Interviewer: The target is a DUF2254 family protein from Streptomyces.

Target sequence: MADAVSEAVRTGPERTDLQDVAFGLRQLTDIAAKALSPGINDPTTAVHALSHSAALLCEMVRQDLGPRLLRDDDEQVRAVLRRPDLRDLLDLAVSQPLRYGAAEPAVLTRIAMLLRELSWCSAPDQHPPIAAALARLRSTIDTQNFQATEHMRLTELIALVDEALAGRWTHGRSR

Starting minibinder: SKEEVANNRLGRLVLKGKIDLIMGGDDDPSKITEDQYRELKSNFNKSFGLKFKNKEEVIEFAKKVLAQ

Here is the predicted structure of the unmutated complex.
């Protein structure tokens, strides 16, 4: 392996490191939050922004997330590369849309779908942050006074996320 | 660089999302308004430090990102 510190420095000019991508995710979230403001009230744009965030997150979980220890050939730690982990990324992606879209079934639906998609894309050791975000979604739904049909649909989506986190969903296989 | 960002899967996903949302689903960057141009230029700079001299450079970059 080449010197990991030297490689990090060589790729420093590549402006697509994980922190830059996380900032991009934050900007997509800001678009969703702005769309949900009272003066705009555009849940369709918010749903579209969340869909882009979902695609980005599903690709990001394929990467090595979180802080990285950079070691030389003799196993000495030479640097700590500070990078967001999945909990940080989910906070960036869903906290504001969940808060500002709490009364919008379309937004809550898209967040549930995002969590389900992310569960499919991630490994079991990455599931705890997703489960935490799902708990927040459930809490938000429980504080709203949705009509019985809407509440049932949202509850069923939450159950599908729980199944994905438990590994009970089937992707072309019987289980 | 613009090429490096556009060829990176994560960078491309960020850029495609911004283009789609700013253009309102229209997929032809040649027809962006002055306001859309300024918004794209600003967002590309904020995300990845990319700088553009004029509207035509923004259009050509957006086309490259969308074509991938």
């Amino acid at each position: 392996m080449a010197d990991a510190v030297s490689e990090a420095v060589r790729t420093g000019p590549e402006r697509t490191d994980l922190q830059d991508v996380a900032f991009g995710l934050r900007q997509l979230t800001d678009i969703a939050a702005k769309a949900l403001s009272p003066g705009i009230n555009d849940p369709t744009t918010a749903v579209h922004a969340l869909s882009h965030s979902a695609a980005l997150l599903c690709e990001m979980v394929r990467q090595d997330l979180g802080p990285r220890l950079l070691r030389d050939d003799d196993e000495q730690v030479r640097a700590v590369l500070r990078r967001p982990d999945l909990r940080d990324l989910l906070d960036l992606a869903v906290s504001q849309p969940l808060r500002y879209g709490a009364a919008e079934p379309a937004v809550l639906t898209r967040i549930a779908m995002l969590l389900r998609e992310l569960s499919w894309c991630s490994a079991p050791d990455q599931h705890p942050p997703i489960a935490a975000a799902l708990a927040r979604l459930r809490s938000t739904i429980d504080t709203q006074n949705f009509q019985a049909t809407e509440h049932m649909r949202l509850t069923e989506l939450i159950a599908l996320v729980d199944e994905a986190l438990a590994g009970r969903w089937t992707h072309g296989r019987s289980r | 660089s613009k090429e490096e960002v556009a060829n990176n899967r994560l960078g491309r996903l960020v850029l495609k999302g911004k283009i789609d949302l700013i253009m309102g689903g229209d997929d032809d960057p040649s027809k962006i308004t002055e306001d859309q141009y300024r918004e794209l230029k600003s967002n590309f700079n904020k995300s990845f430090g990319l700088k553009f001299k004029n509207k035509e450079e923004v259009i050509e970059f957006a086309k490259k990102v969308l074509a991938q």

Designer: All structures and outcomes here are a model's predictions, not laboratory measurements.

Interviewer: What do the binder changes V5I, A6L and L21I do?

Designer: They are predicted to weaken binding greatly. In the binder's second helix, L21 rests against target I31, H48, A49 and H52. Isoleucine branches nearer the backbone and loses both histidines, a plausible cause. In the first helix, I5 sits more firmly against target T16, while position 6 makes no lasting contact.

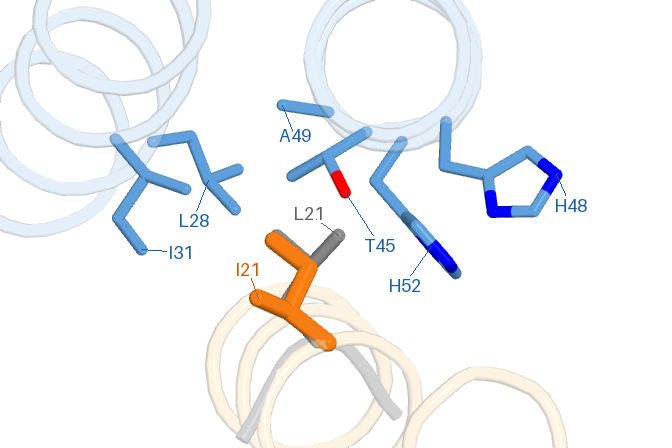
L21I near target I31, H48, A49 and H52, with the old side chain gray, the new one orange and target residues blue. Each close-up shows one of several predicted models, with close polar atoms joined by dashes; the discussion ignores those that don't recur across predictions.

Interviewer: What about D20H, L21Y and N43Y?

Designer: Predicted binding weakens sharply, and the binder has no reliable placement. Its D20 hydrogen-bonds to target H52 in the starting design, while N43 only grazes target Q27. Rings at 20 and 21 may disrupt that bond and crowd the leucine's site.

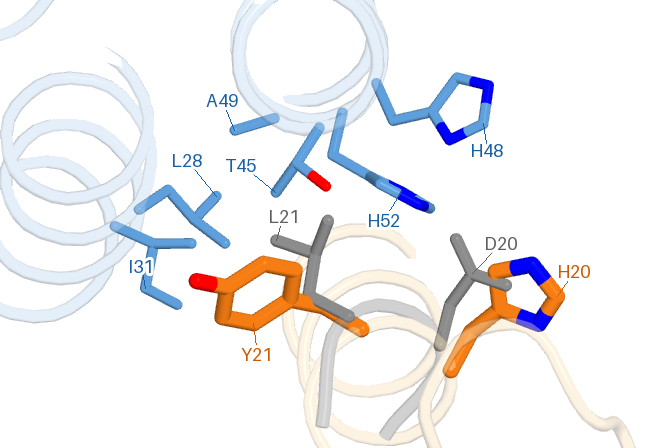
L21Y and D20H overlaid on the earlier pose, near target I31, H48 and H52.

Interviewer: And A6I, G24Q and K64E?

Designer: Binding is predicted to stay about the same. None of these binder positions steadily touches the target before or after, and the starting design remains the current lead.

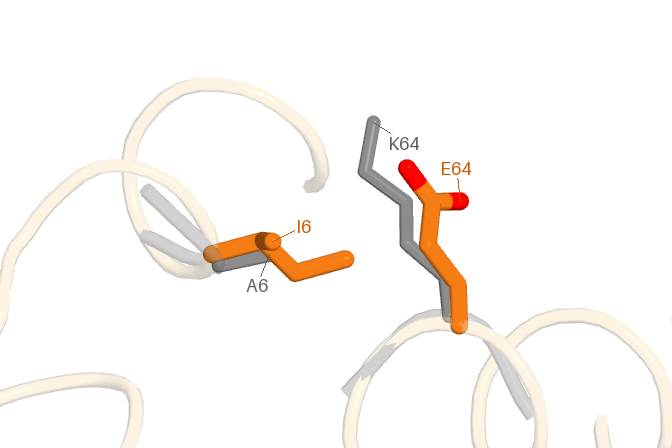
A6I and K64E, with no target residue close enough to show.

Interviewer: How does the mutant with K16Q, L21W and F48N fare?

Designer: It is predicted to bind far more weakly, with no dependable pose. Tryptophan may be too large for the L21 site, and asparagine removes the ring that lies against target D20. Binder K16 has only a glancing contact with target H52 to lose.

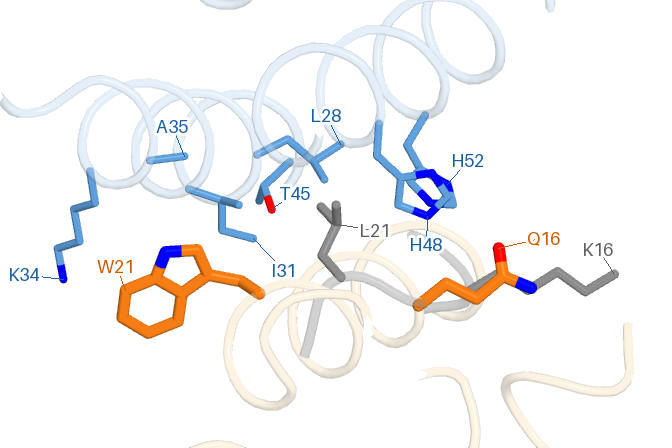
L21W and K16Q with target I31, H48 and H52.

Interviewer: What happens with L13Y, K16R and F48V?

Designer: These are predicted to weaken binding severely. Binder L13 normally lies against target L56 and E59, where tyrosine may not fit, and valine at 48 may fall short of target D20. The mutant's placement is too uncertain to confirm either idea.

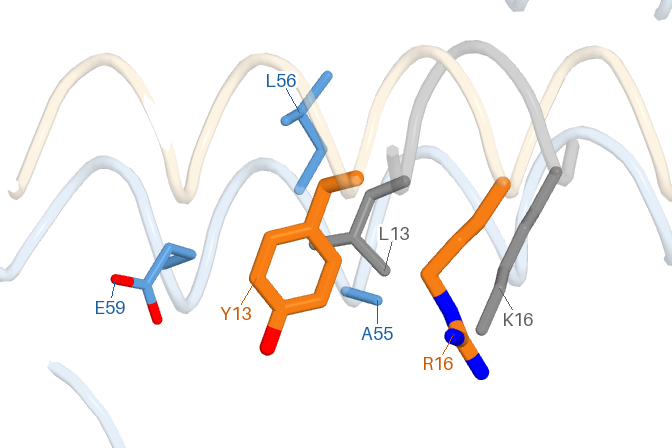
L13Y and K16R with target A55, L56 and E59.

Interviewer: Suppose the changes are S1G, N43Q and S47V.

Designer: Predicted binding is essentially unchanged, so none is kept. In the binder's third helix, position 47 trades a hydrogen bond to target Q27 for packing against F23 and Q27, perhaps an even exchange. Binder Q43 still just brushes target Q27, and G1 grazes target E14.

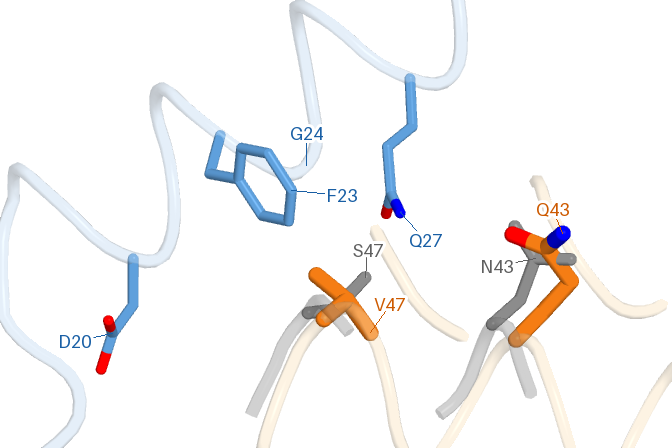
S47V and N43Q near target F23, G24 and Q27.

Interviewer: What of N8Y, L10Y and K46M?

Designer: Binding is expected to weaken greatly, and no clear pose emerges. Binder L10 nestles among target V21, E59, M60 and Q63, where tyrosine may be too bulky. Altering N8, against target T16, or K46, lightly touching target F23 and Q27, could also contribute.

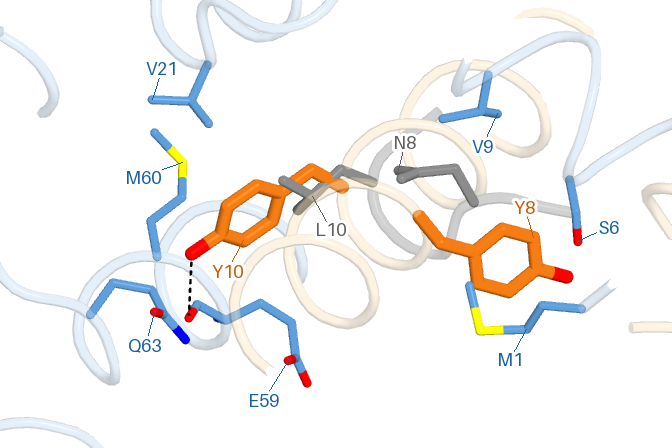
L10Y and N8Y with target V21, E59, M60 and Q63.

Interviewer: And L10Y with D20T and L21W?

Designer: That combination is predicted to weaken binding drastically, leaving the placement unresolved. Two well-surrounded leucines become large aromatics, and threonine may not preserve the aspartate's hydrogen bond to target H52. Any of the three could be responsible.

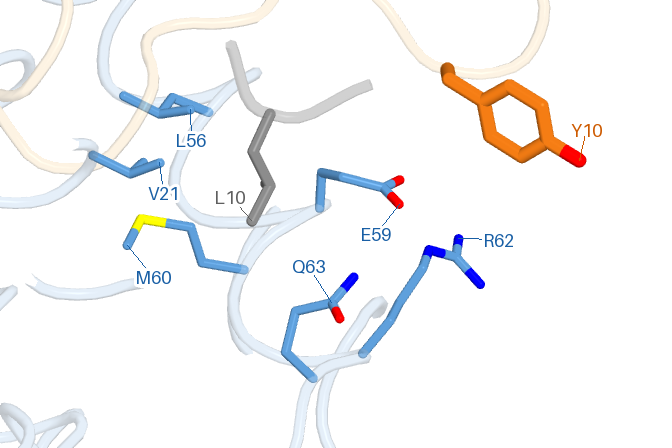
L10Y overlaid on the earlier pose, near target V21, E59, M60 and Q63.

Interviewer: What do R9M, L10F and L13F give?

Designer: Much weaker predicted binding, without a trustworthy pose. Methionine cannot form R9's salt bridge to target E59. Phenylalanine keeps 10 and 13 hydrophobic, so shape may matter there too, though the lost charge clouds that inference.

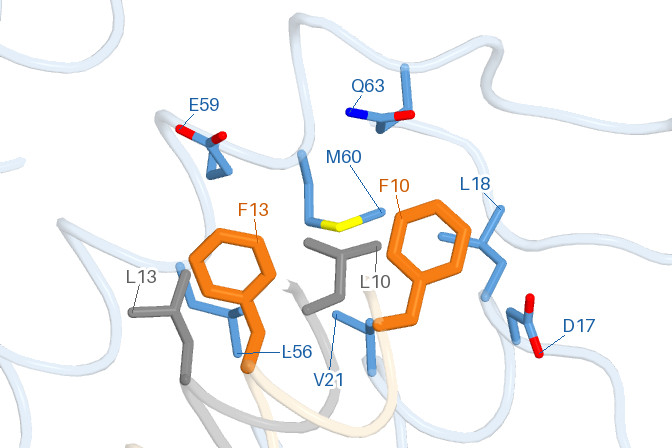
L10F and L13F with target V21, L56, E59 and M60.

Interviewer: How about G24K, I32M and S47V?

Designer: They are predicted to strengthen binding, and this mutant becomes the current lead. V47 gives up serine's hydrogen bond but settles against target F23, G24 and Q27. The binder's loop positions 24 and 32 make no steady contact either way. Since S47V also appears in a neutral mutant, the contacts don't fully explain the gain.

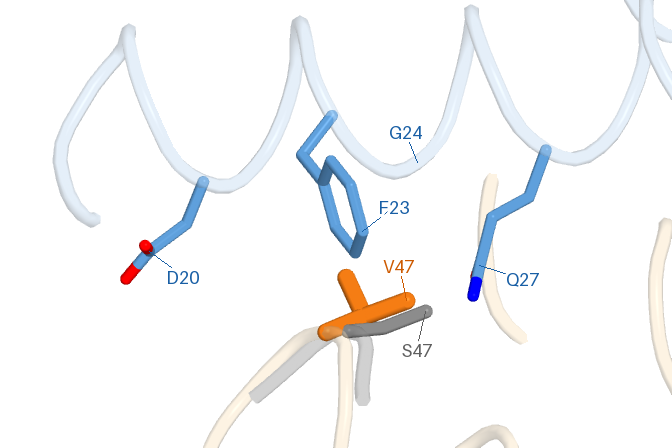
S47V near target F23, G24 and Q27.

Interviewer: On that lead, what do R9P, G11A and K18F do?

Designer: They are predicted to strengthen binding greatly, and all three carry forward. Binder K18 hydrogen-bonds to target Q27, whereas F18 spreads across Q27, L28 and I31, a largely nonpolar patch that plausibly suits a ring. A11 lightly touches target T16 and V21, and binder K46 now leans on target F23. Proline loses the salt bridge to target E59, so the gain may come despite it.

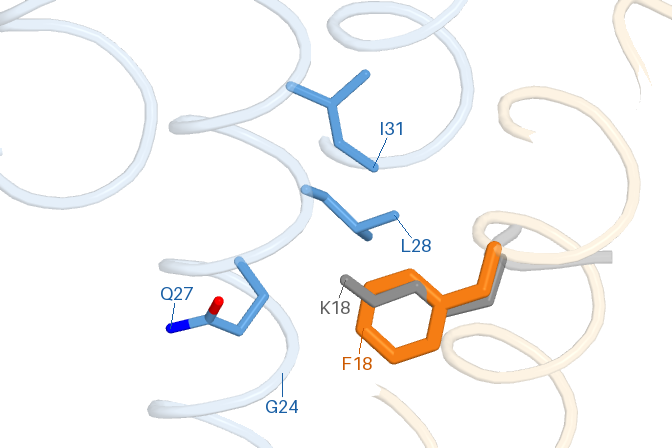
K18F near target G24, Q27, L28 and I31.

Interviewer: What follows from E4Q, L21R and F48I?

Designer: Modelled binding weakens steeply, with no settled pose. Arginine brings a long, charged side chain to the leucine's partly nonpolar site, a likely mismatch. The mutant also loses F48's ring against target T16 and D20, while binder E4 only skims target P13 and E14 to begin with.

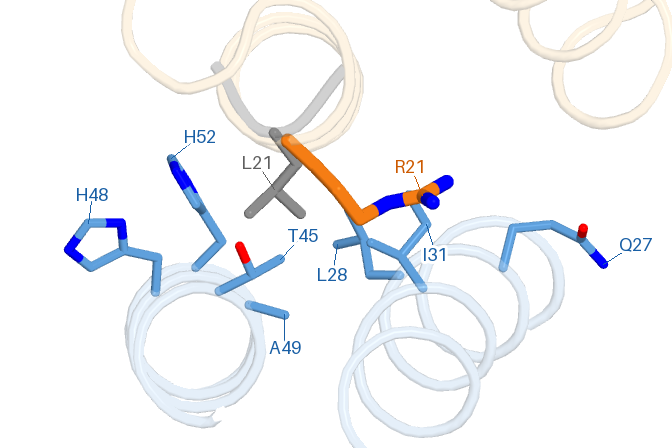
L21R overlaid on the earlier pose, near target I31, H48, A49 and H52.

Interviewer: And P9R, N43L and K51E?

Designer: This set is predicted to strengthen binding and gives the new current lead. Arginine restores the salt bridge to target E59, L43 turns a slight contact with target Q27 into packing, and binder F18 gains target G24. Position 51 stays off the interface, so the first two changes are the likelier contributors.

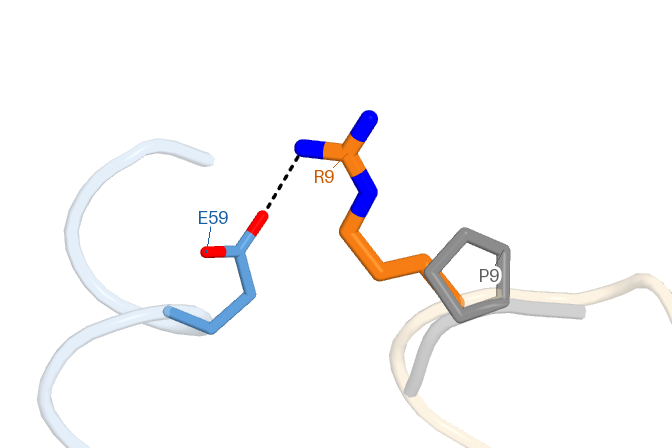
P9R beside target E59.

Interviewer: What about L13P, G17N and L21K?

Designer: They are predicted to weaken binding greatly, and the binder sits differently. K21 leaves the leucine's site for a salt bridge with target D42 and a hydrogen bond to T45. P13 meets target H52 instead of L56 and E59, and N17 meets target H48. Proline may distort the helix, and the new polar contacts apparently cannot replace the lost packing.

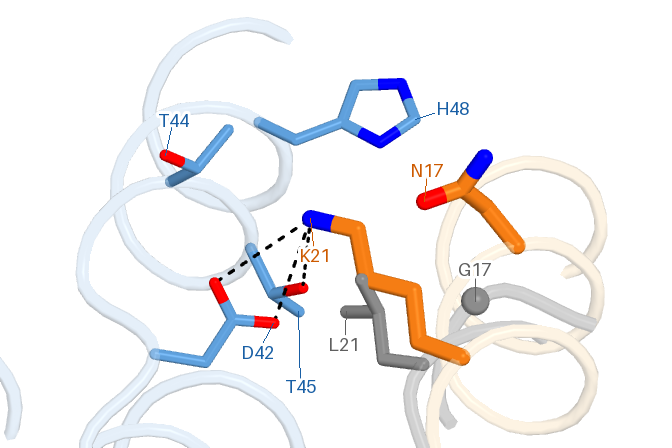
L21K and G17N near target D42, T45 and H48, with the old binder overlaid on the new pose.

Interviewer: How do V14F, L21M and K46I turn out?

Designer: Predicted binding is far weaker. Yet F14 adds target V21, L25 and M60 to valine's G24 and L56, M21 adds target T45, and I46 keeps target F23. Elsewhere, binder L10 loses target Q63 and V47 loses target F23. Extra bulk may unseat these residues, but the contacts don't explain so large a drop.

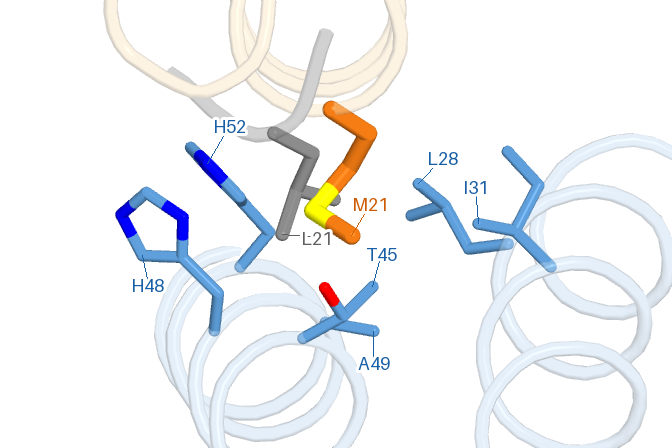
L21M near target I31, T45, H48, A49 and H52.

Interviewer: And L13F, G17L and L21I?

Designer: They are predicted to weaken binding sharply, with no reliable placement. Both leucine contacts are reshaped, and a side chain replaces binder G17, which lies close to target L28 and H52. Crowding is a plausible cause.

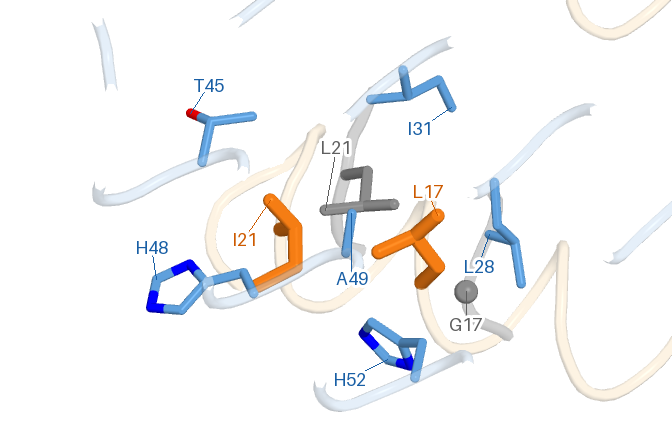
L21I and G17L overlaid on the earlier pose, near target L28, I31 and H52.

Interviewer: Which design is best overall?

Designer: The current lead, carrying G11A, K18F, G24K, I32M, N43L, S47V and K51E, with R9 restored. It is predicted to bind far more strongly than the start, with a confidently modelled interface.

Final sequence: SKEEVANNRLARLVLKGFIDLIMKGDDDPSKMTEDQYRELKSLFNKVFGLEFKNKEEVIEFAKKVLAQ

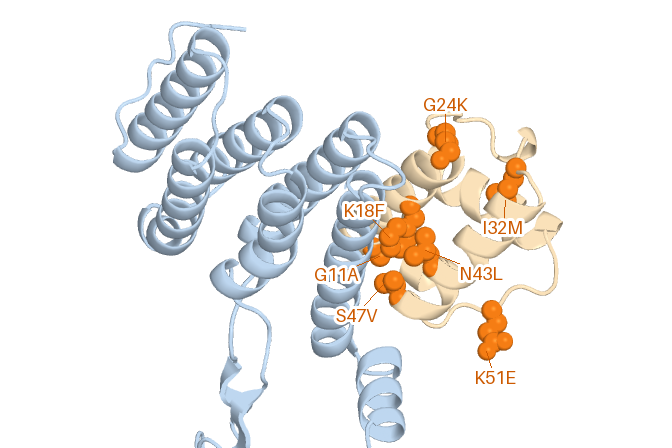
The final complex, with the target pale blue, the binder pale orange and side chains that differ from the start as orange spheres.

Interviewer: What does this target want from a binder?

Designer: The predictions favor a second helix with aliphatic side chains: L10 by target V21 and M60, L13 and V14 by target L56, and L21 among target I31, H48, A49 and H52. They also favor an aromatic at 18 over target Q27 and L28, arginine at 9 for target E59, and aspartate at 20 for target H52. From the third helix, L43, K46, V47 and F48 supply packing along target D20, F23, G24 and Q27.

They disfavor aromatics at binder 10, 13 and 14, and replacing G17, D20 or F48. Every mutant that replaces L21 fares far worse, even with isoleucine or methionine. Because the changes always come in groups, each single-position preference remains an inference.